Interviewer: The target is a leucine-rich repeat domain protein from Strongyloidea: MASRIADAAQTCEFKASLGIRGDLASSSCELRISKLVNLEYLELGDNRIKKIENLDTNCNIVRLFLGANQIRKIENLDNLKKIEVLSLPANAITVVEGVSSLSTLREIYLAQNGVQSTSGLENLSNLEILDFNYNRLNKVQGIRHLKKLTDFWAKNNKLEDWQVFDELVELPYLNLVYLENNPFSEVQDYRAKAIRLLPQITRLDSTQCRDPSLLKAPVLV

The starting design is an 89-residue minibinder: MPTIPPVPDANFEVEVRRNGEPVGRILVLDDGQLDFFLRHAEDFYADDPGAVEVVRLAAAPLEEQLFANGRVRVVSARVGDYVLEIRRR

A model of the two together, with the target as the first chain:
């Protein structure tokens, strides 16, 4: 039934909001998402979608939620010139691609995929949250330019080398980091060493590591 | 409502009550999912502006209390008729 975004739409009573919320699988309304040109919020989680497509007319989307589908490739999003949140947890994505035109993005959630590399984020300088929890990262590169990043989440990956800290220390607003359950984090002094290497953060994993009231803001303009 | 992927072992519980009556209760796997949920409360409580407001106003200070050390298990705050509670399980 719902193997594509356009095919996931069923007959649906259109709500007067700027977004669609709910379970499309249980909807009795006939709905053509492509006709909802003012749509700002689209939630199509848990719909067995295999391919992102047919969003060309939905250029006003600000938040797109496609979690728990069967998506393998991030594609066909180039017309989303206002997008701020892209959420794709629990899919089958192995490569971050297809986002280079989405310079307005503030948040990307890719938890529970098979991503192996942090490449592909070159144009996303407005990112504030980057979530790779439960992936297959073995190194972190190409994120030093994400100067607005406050959250970097990469617990449960395959990071063996401490080089990730060379990237993260360059991020002046970085505040919350998840790195537990990686090979490098299994050593006894992991927490103490990570806290020392990232003087700007106040939370590491599930526990505060510095009093936020005692840290100076990196930039006050 | 954004889909939170199913997880075998939830570590946090988030509950909103209005005048003592439950508005919603969500079990999340870990701190990352908790952070995601609290930042997107308007998407989870779309039909209850008061629920959105208590989360919008209280989430950050409650997270600071909850994550001050690993031993804080329950935090809560009230805004008007609404109470937000976050419990570490």
């Amino acid at each position: 039934m719902a193997s594509r975004i356009a095919d996931a739409a069923q007959t649906c009573e259109f709500k007067a909001s700027l977004g669609i919320r709910g379970d499309l699988a249980s909807s009795s309304c006939e709905l053509r998402i492509s006709k909802l040109v003012n749509l700002e919020y689209l939630e199509l989680g848990d719909n067995r979608i295999k391919k992102i497509e047919n969003l060309d007319t939905n250029c006003n989307i600000v938040r797109l939620f496609l979690g728990a589908n069967q998506i393998r490739k991030i594609e066909n999003l180039d017309n989303l010139k206002k997008i701020e949140v892209l959420s794709l947890p629990a899919n089958a994505i192995t490569v971050v691609e297809g986002v280079s035109s989405l310079s307005t993005l503030r948040e990307i959630y890719l938890a529970q995929n098979g991503v192996q590399s942090t490449s592909g984020l070159e144009n996303l300088s407005n990112l504030e949250i980057l979530d790779f929890n439960y992936n297959r990262l073995n190194k972190v590169q190409g994120i030093r330019h994400l100067k607005k990043l406050t959250d970097f989440w990469a617990k449960n990956n395959k990071l063996e080398d401490w080089q990730v800290f060379d990237e993260l220390v360059e991020l002046p607003y970085l505040n919350l980091v998840y790195l537990e359950n990686n090979p490098f984090s299994e050593v006894q002094d992991y927490r103490a060493k990570a806290i020392r290497l990232l003087p700007q953060i106040t939370r590491l994993d599930s526990t505060q590591c510095r009093d936020p009231s005692l840290l100076k803001a990196p930039v006050l303009v | 409502m954004p889909t939170i992927p199913p997880v075998p072992d939830a570590n946090f519980e988030v509950e909103v009550r209005r005048n003592g009556e439950p508005v919603g209760r969500i079990l999340v796997l870990d701190d990352g999912q908790l952070d995601f949920f609290l930042r997107h409360a308007e998407d989870f409580y779309a039909d209850d502006p008061g629920a959105v407001e208590v989360v919008r106003l209280a989430a950050a200070p409650l997270e600071e209390q909850l994550f001050a050390n690993g031993r804080v298990r329950v935090v809560s705050a009230r805004v008007g008729d609404y109470v937000l509670e976050i419990r570490r399980r």

What does the site offer?

Designer: The target's strands carry aromatics such as F65, Y109, W153 and Y178 among charged residues such as R63, E107 and D151, and its loops add Y134, K155 and R203. Every structure and binding outcome here is computed rather than measured. The starting design has no reliable bound pose. It is the parent until a design outranks it and takes over.

Interviewer: True or false: relative to the parent, L29F+D30A+F36H+F67M would favor binding.

Designer: False; it is predicted to disfavor binding. It adds a ring to strand 2, removes a loop charge and replaces phenylalanines in helices 1 and 2. Neither design docks convincingly, so no contact explains the loss.

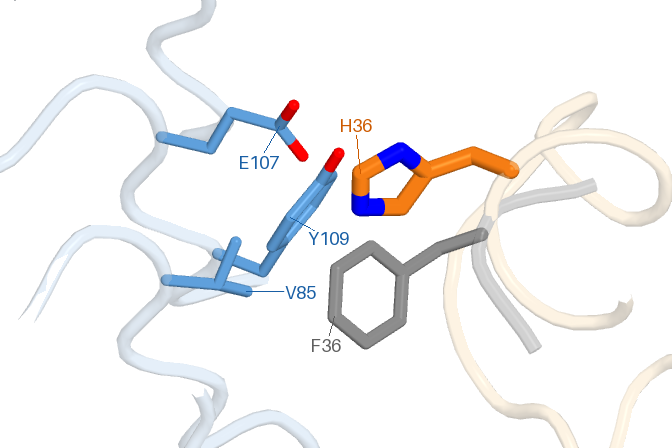
F36H near target V85, E107 and Y109, with the parent laid onto the new pose, the old side chain gray, the new one orange and target residues blue. Throughout, dashed lines are the polar contacts of just the one model drawn; the text counts only contacts that most of the models share.

Interviewer: How would D35P+E42K+E63M+R88H change engagement with the target?

Designer: It weakens predicted engagement, and the pose stays uncertain. Charges change in helix 1, helix 2 and strand 4. Proline may also disturb helix 1, but its effect is not isolated.

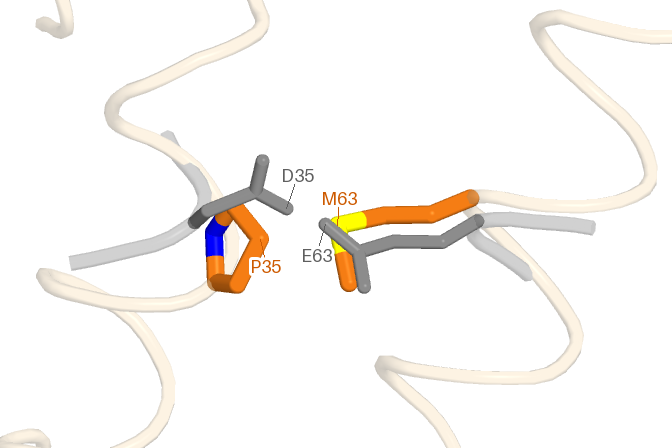
D35P and E63M, with the parent laid onto the new pose and no target residue close enough to draw.

Interviewer: Claim: E42R and the parent bind about equally. True or false?

Designer: False; the variant is expected to bind worse. It reverses a charge on helix 1, with no dependable pose to show why that matters.

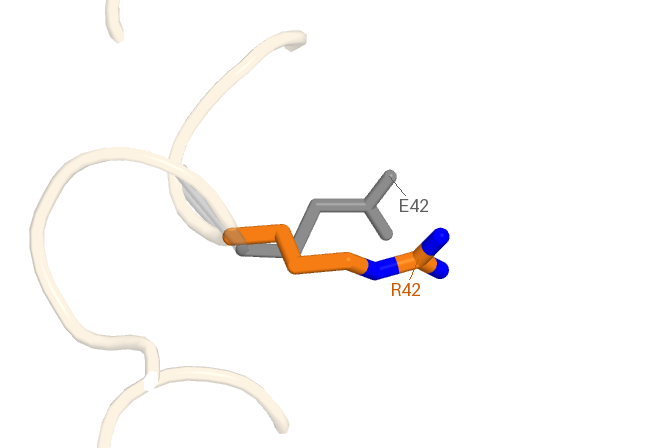
E42R, with the parent overlaid on the new pose and no target residue within drawing range.

Interviewer: Does D30W compromise recognition of the target?

Designer: Yes, modelled recognition suffers. A small loop acid becomes a bulky aromatic, and the binder still finds no clear placement.

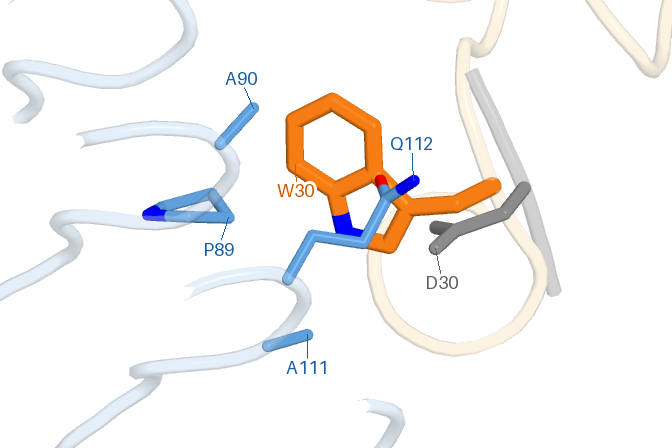
D30W near target P89, A90 and Q112, with the parent overlaid on the new pose.

Interviewer: True or false: D30E would favor binding.

Designer: False; predicted binding declines. Glutamate keeps the loop's charge and adds reach, but the pose is too uncertain to supply a reason.

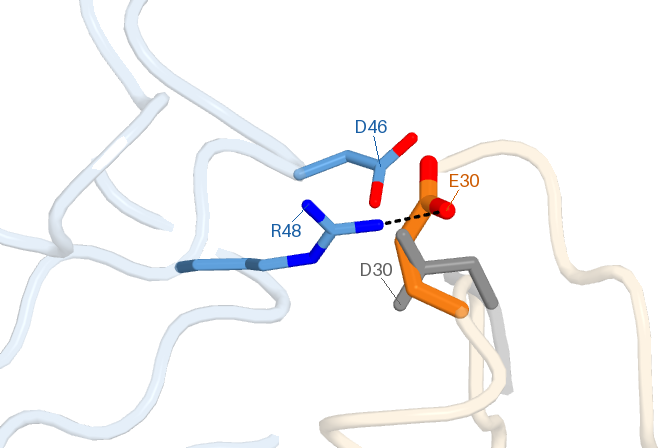
D30E near target D46 and R48, with the parent overlaid on the new pose.

Interviewer: How would D31K+D35H+F67Y+A68V change engagement?

Designer: It weakens computed engagement. Helix 1 loses two acids, helix 2 gains a hydroxyl and the adjoining loop gains bulk. Their contacts are unresolved.

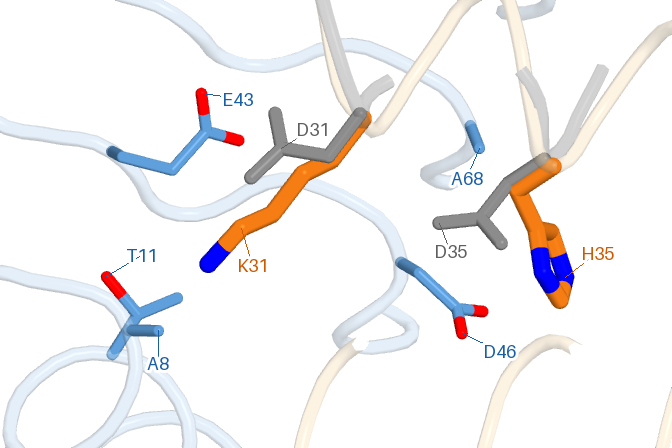
D31K and D35H near target E43, D46 and A68, with the parent overlaid on the new pose.

Interviewer: Claim: F36W binds about as well as the parent.

Designer: False; it is predicted to bind worse. The aromatic on helix 1 grows, but neither design has a pose firm enough to interpret.

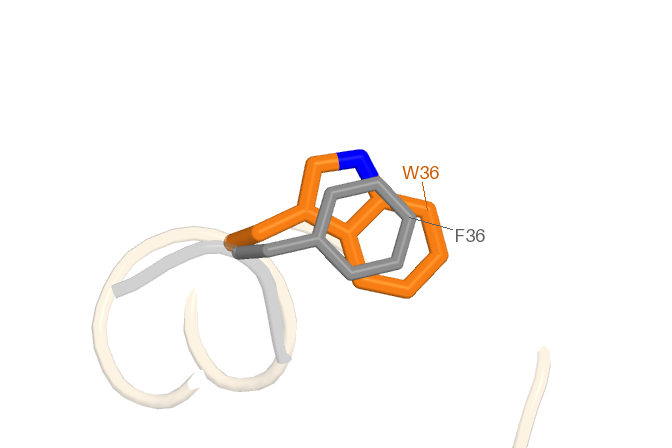
F36W, with the parent laid onto the new pose and no target residue near enough to show.

Interviewer: Does E63Y compromise recognition?

Designer: Yes, in the prediction. An acid on helix 2 gives way to an aromatic ring, and docking remains ambiguous.

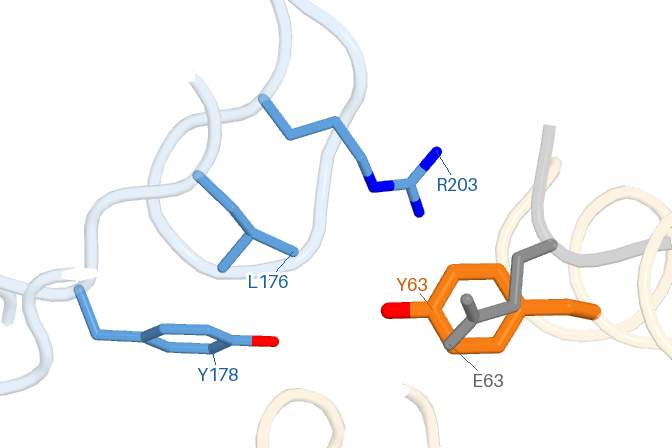
E63Y with target L176, Y178 and R203.

Interviewer: True or false: E63D would favor binding.

Designer: False; it is expected to disfavor binding. The same charge now sits on a shorter side chain, generally less suited to helices, though no trustworthy contacts explain either loss at this position.

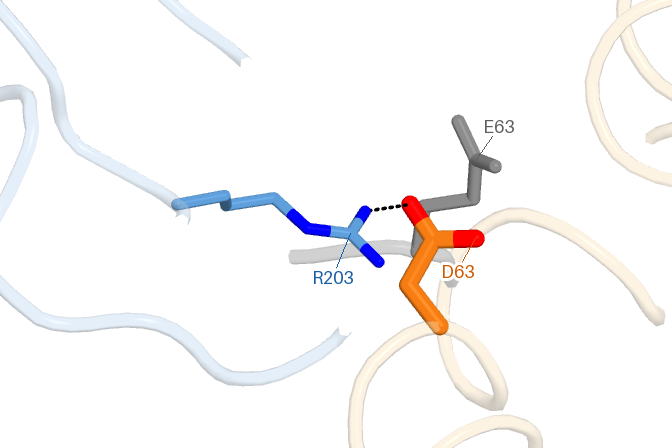
E63D with target R203.

Interviewer: How would P2L change engagement?

Designer: It weakens modelled engagement. Leucine frees the backbone of the binder's N-terminal loop from proline's ring, but the unsettled pose leaves the cause open.

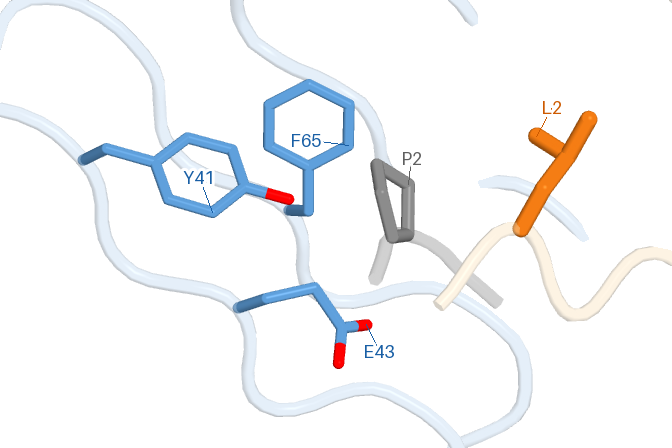
P2L with target Y41, E43 and F65.

Interviewer: Claim: T3A and the parent, still the starting design, bind about equally.

Designer: False; the variant is predicted to bind better, and a credible pose appears. In the N-terminal loop, binder A3 rests against target G45, and its backbone hydrogen-bonds to target E43. Trimming threonine's branched side chain to a methyl may let the loop approach the glycine closely. T3A is carried forward.

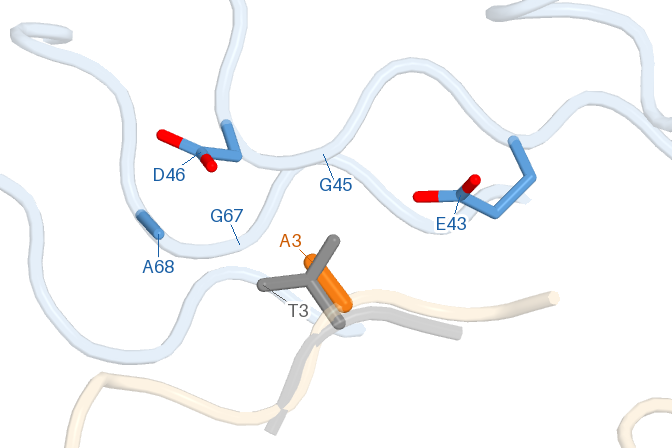
T3A with target E43, G45, D46, G67 and A68.

Interviewer: On this new parent, does F36W compromise recognition?

Designer: Yes, predicted recognition falls sharply. Binder F36 nestles against target F65 and Y109, whereas with tryptophan the defined pose disappears. The larger ring probably fits poorly against those aromatics, which is consistent with its earlier loss.

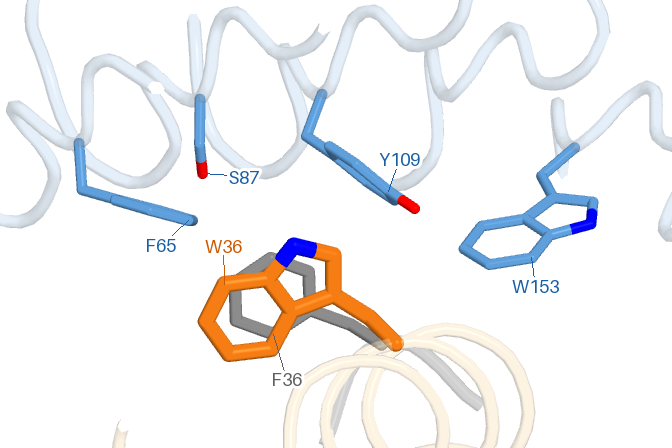
F36W with target F65, S87, Y109 and W153, the variant laid onto the parent's pose.

Interviewer: True or false: N19D+G32S+E42R+R71E would favor binding.

Designer: True, according to the prediction, and all four join the parent. On helix 1, binder G32 only grazes target N133, W153 and Y178. Serine brings a small polar side chain that hydrogen-bonds to target N133 and K155. It also lies against target Y178 and bonds to it through the backbone.

Further along that helix, E42R trades a salt bridge with target R63 for packing beside its like charge. Binder loop positions 19 and 71 make no lasting contact before or after, while binder P2 and L29 lose their packing against target E43 and Y134, respectively. Serine is a plausible contributor, but no design isolates it.

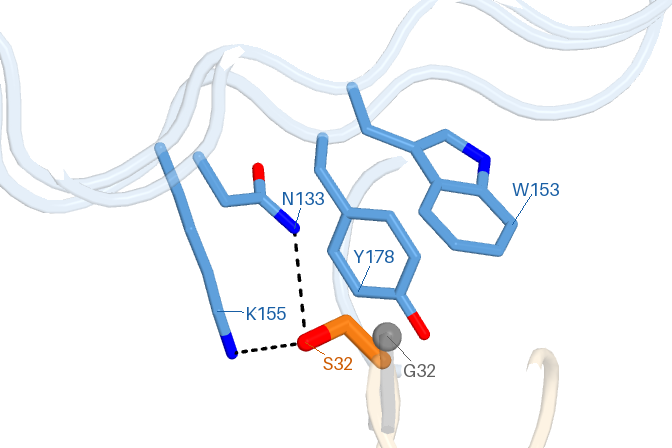
G32S with target N133, W153, K155 and Y178.

Interviewer: How would A3R+F36M+R42W+F44M change engagement?

Designer: It greatly weakens predicted engagement, and the pose shifts. Binder A3, which in this parent touches target G67, becomes an arginine that meets target G45 and brings positive charge near target R21. On helix 1, M36 keeps the contact with target Y109 but loses F65, W42 only skims target R63, and previously unengaged position 44 reaches target Y41.

Binder S32 also loses its backbone bond to target Y178, and binder D43 leaves target Y41. Repulsion and poorer aromatic packing could both contribute, but their effects cannot be separated.

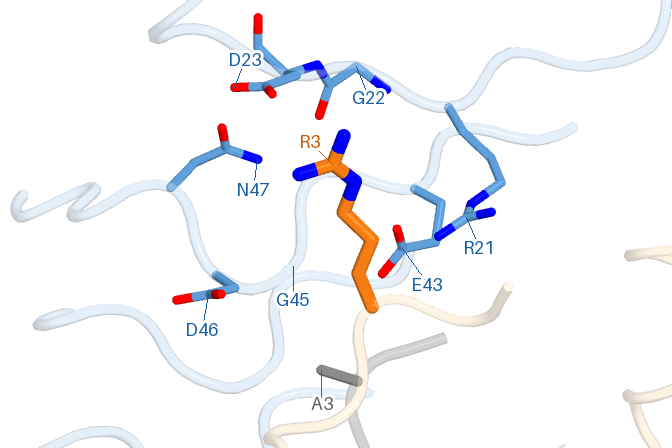
A3R with target R21, E43, G45 and D46.

Interviewer: Claim: S32M+R39A+E63Q+N69Q and the parent bind about equally.

Designer: False; the variant is computed to bind far worse, with no reliable pose. Methionine replaces the hydrogen-bonding hydroxyl of binder S32 with bulk. Alanine removes the side chain of R39, also on helix 1, which pairs with target D151 and leans on target I129. Binder E63 on helix 2 and loop residue N69 only brush target R203 and T207, respectively, so the helix 1 substitutions seem likelier causes, though that is an inference.

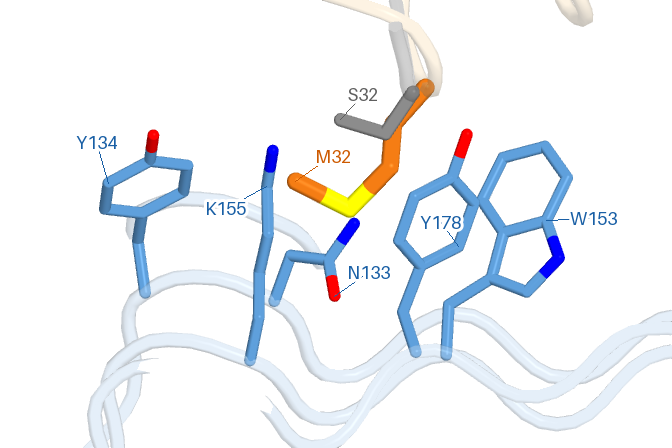
S32M with target N133, W153, K155 and Y178, the variant laid onto the parent's pose.

Interviewer: Does A46P compromise recognition?

Designer: No, predicted recognition improves greatly, and A46P is kept. Neither alanine nor proline at this loop position holds a target contact, so direct interactions do not explain it. Elsewhere, binder P6 gains a backbone hydrogen bond to target Q112, and binder V7 and P8 settle against target Y134. Binder R39 gives up packing with target I129, as does binder H40 with target F65 and Y109. Proline may stiffen its loop and adjust how the binder sits.

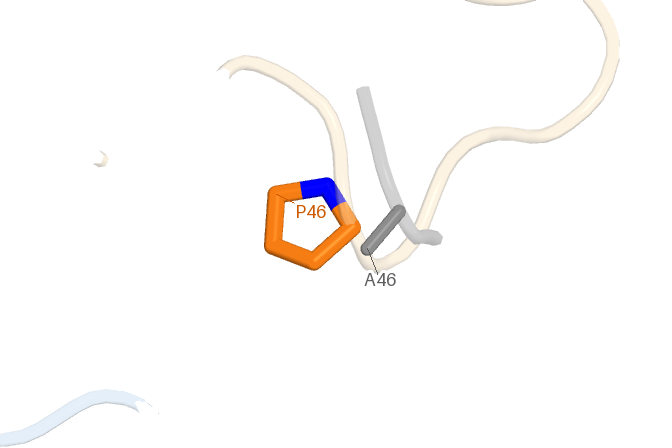
A46P, with no target residue close enough to draw.

Interviewer: True or false: H40N would favor binding.

Designer: False; it is predicted to disfavor binding strongly. On helix 1, H40 contacts target V85 and hydrogen-bonds to target E107 and Y109. Asparagine keeps the Y109 bond and reaches target R63, but loses E107 and V85.

The pose shifts. Binder S32 picks up a bond to target K155 and binder R39 meets target W153, but binder P2, A3 and P5 come away from target F65, G67 and A90, respectively. Histidine's ring seems to combine packing and hydrogen bonding in a way the smaller amide cannot.

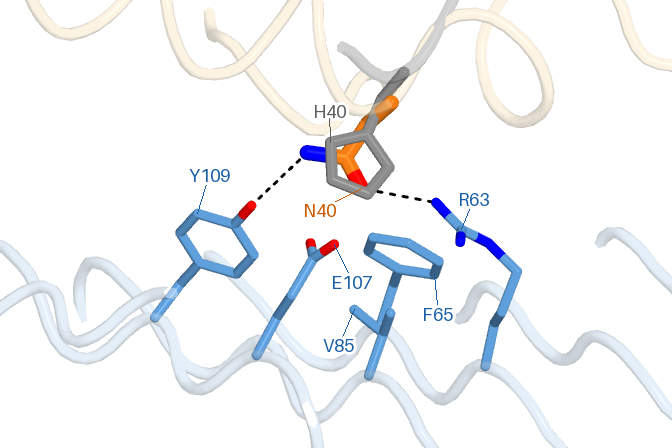
H40N with target R63, F65, V85, E107 and Y109.

Interviewer: Which design comes out best overall?

Designer: The one carrying T3A+N19D+G32S+E42R+A46P+R71E. It has a confidently modelled interface and is predicted to bind far better than the start.

Its sequence is: MPAIPPVPDANFEVEVRRDGEPVGRILVLDDSQLDFFLRHARDFYPDDPGAVEVVRLAAAPLEEQLFANGEVRVVSARVGDYVLEIRRR

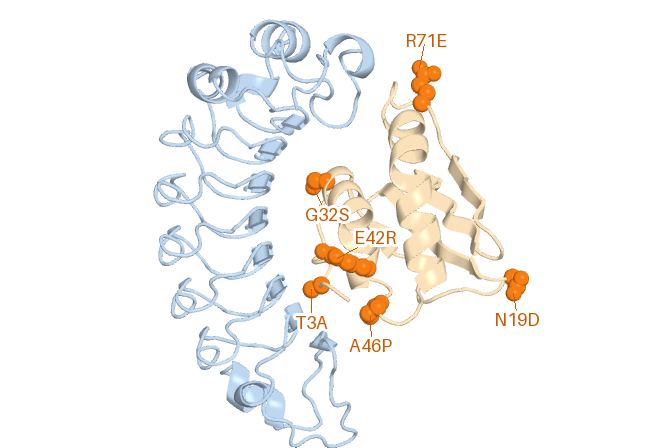
The whole final complex, with the target pale blue, the binder pale orange and side chains that differ from the start as orange spheres.

Interviewer: What does this target want from a binder?

Designer: The predictions favor an interface built around binder helix 1. That means a small polar residue at 32 for target N133 and Y178, phenylalanine at 36 for target F65 and Y109, and histidine at 40 for target V85, E107 and Y109. Complementary charges surround them: binder D30 and D31 pair with target K155, binder D35 with target R203, binder R39 with target D151, and binder D43 with target R63. On helix 2, F67 lies against target R203 and S206.

They also favor a close-lying N-terminal loop, with a small alanine at 3 over target G45 and G67, and proline at binder position 46, away from direct contact. They argue against tryptophan at 36 and asparagine at 40 and, less certainly because those substitutions come in groups, against bulk at 3 or 32 and removing the charge at 39. Binder R42 is no lesson to copy: it sits beside a like charge and is retained only as part of a group.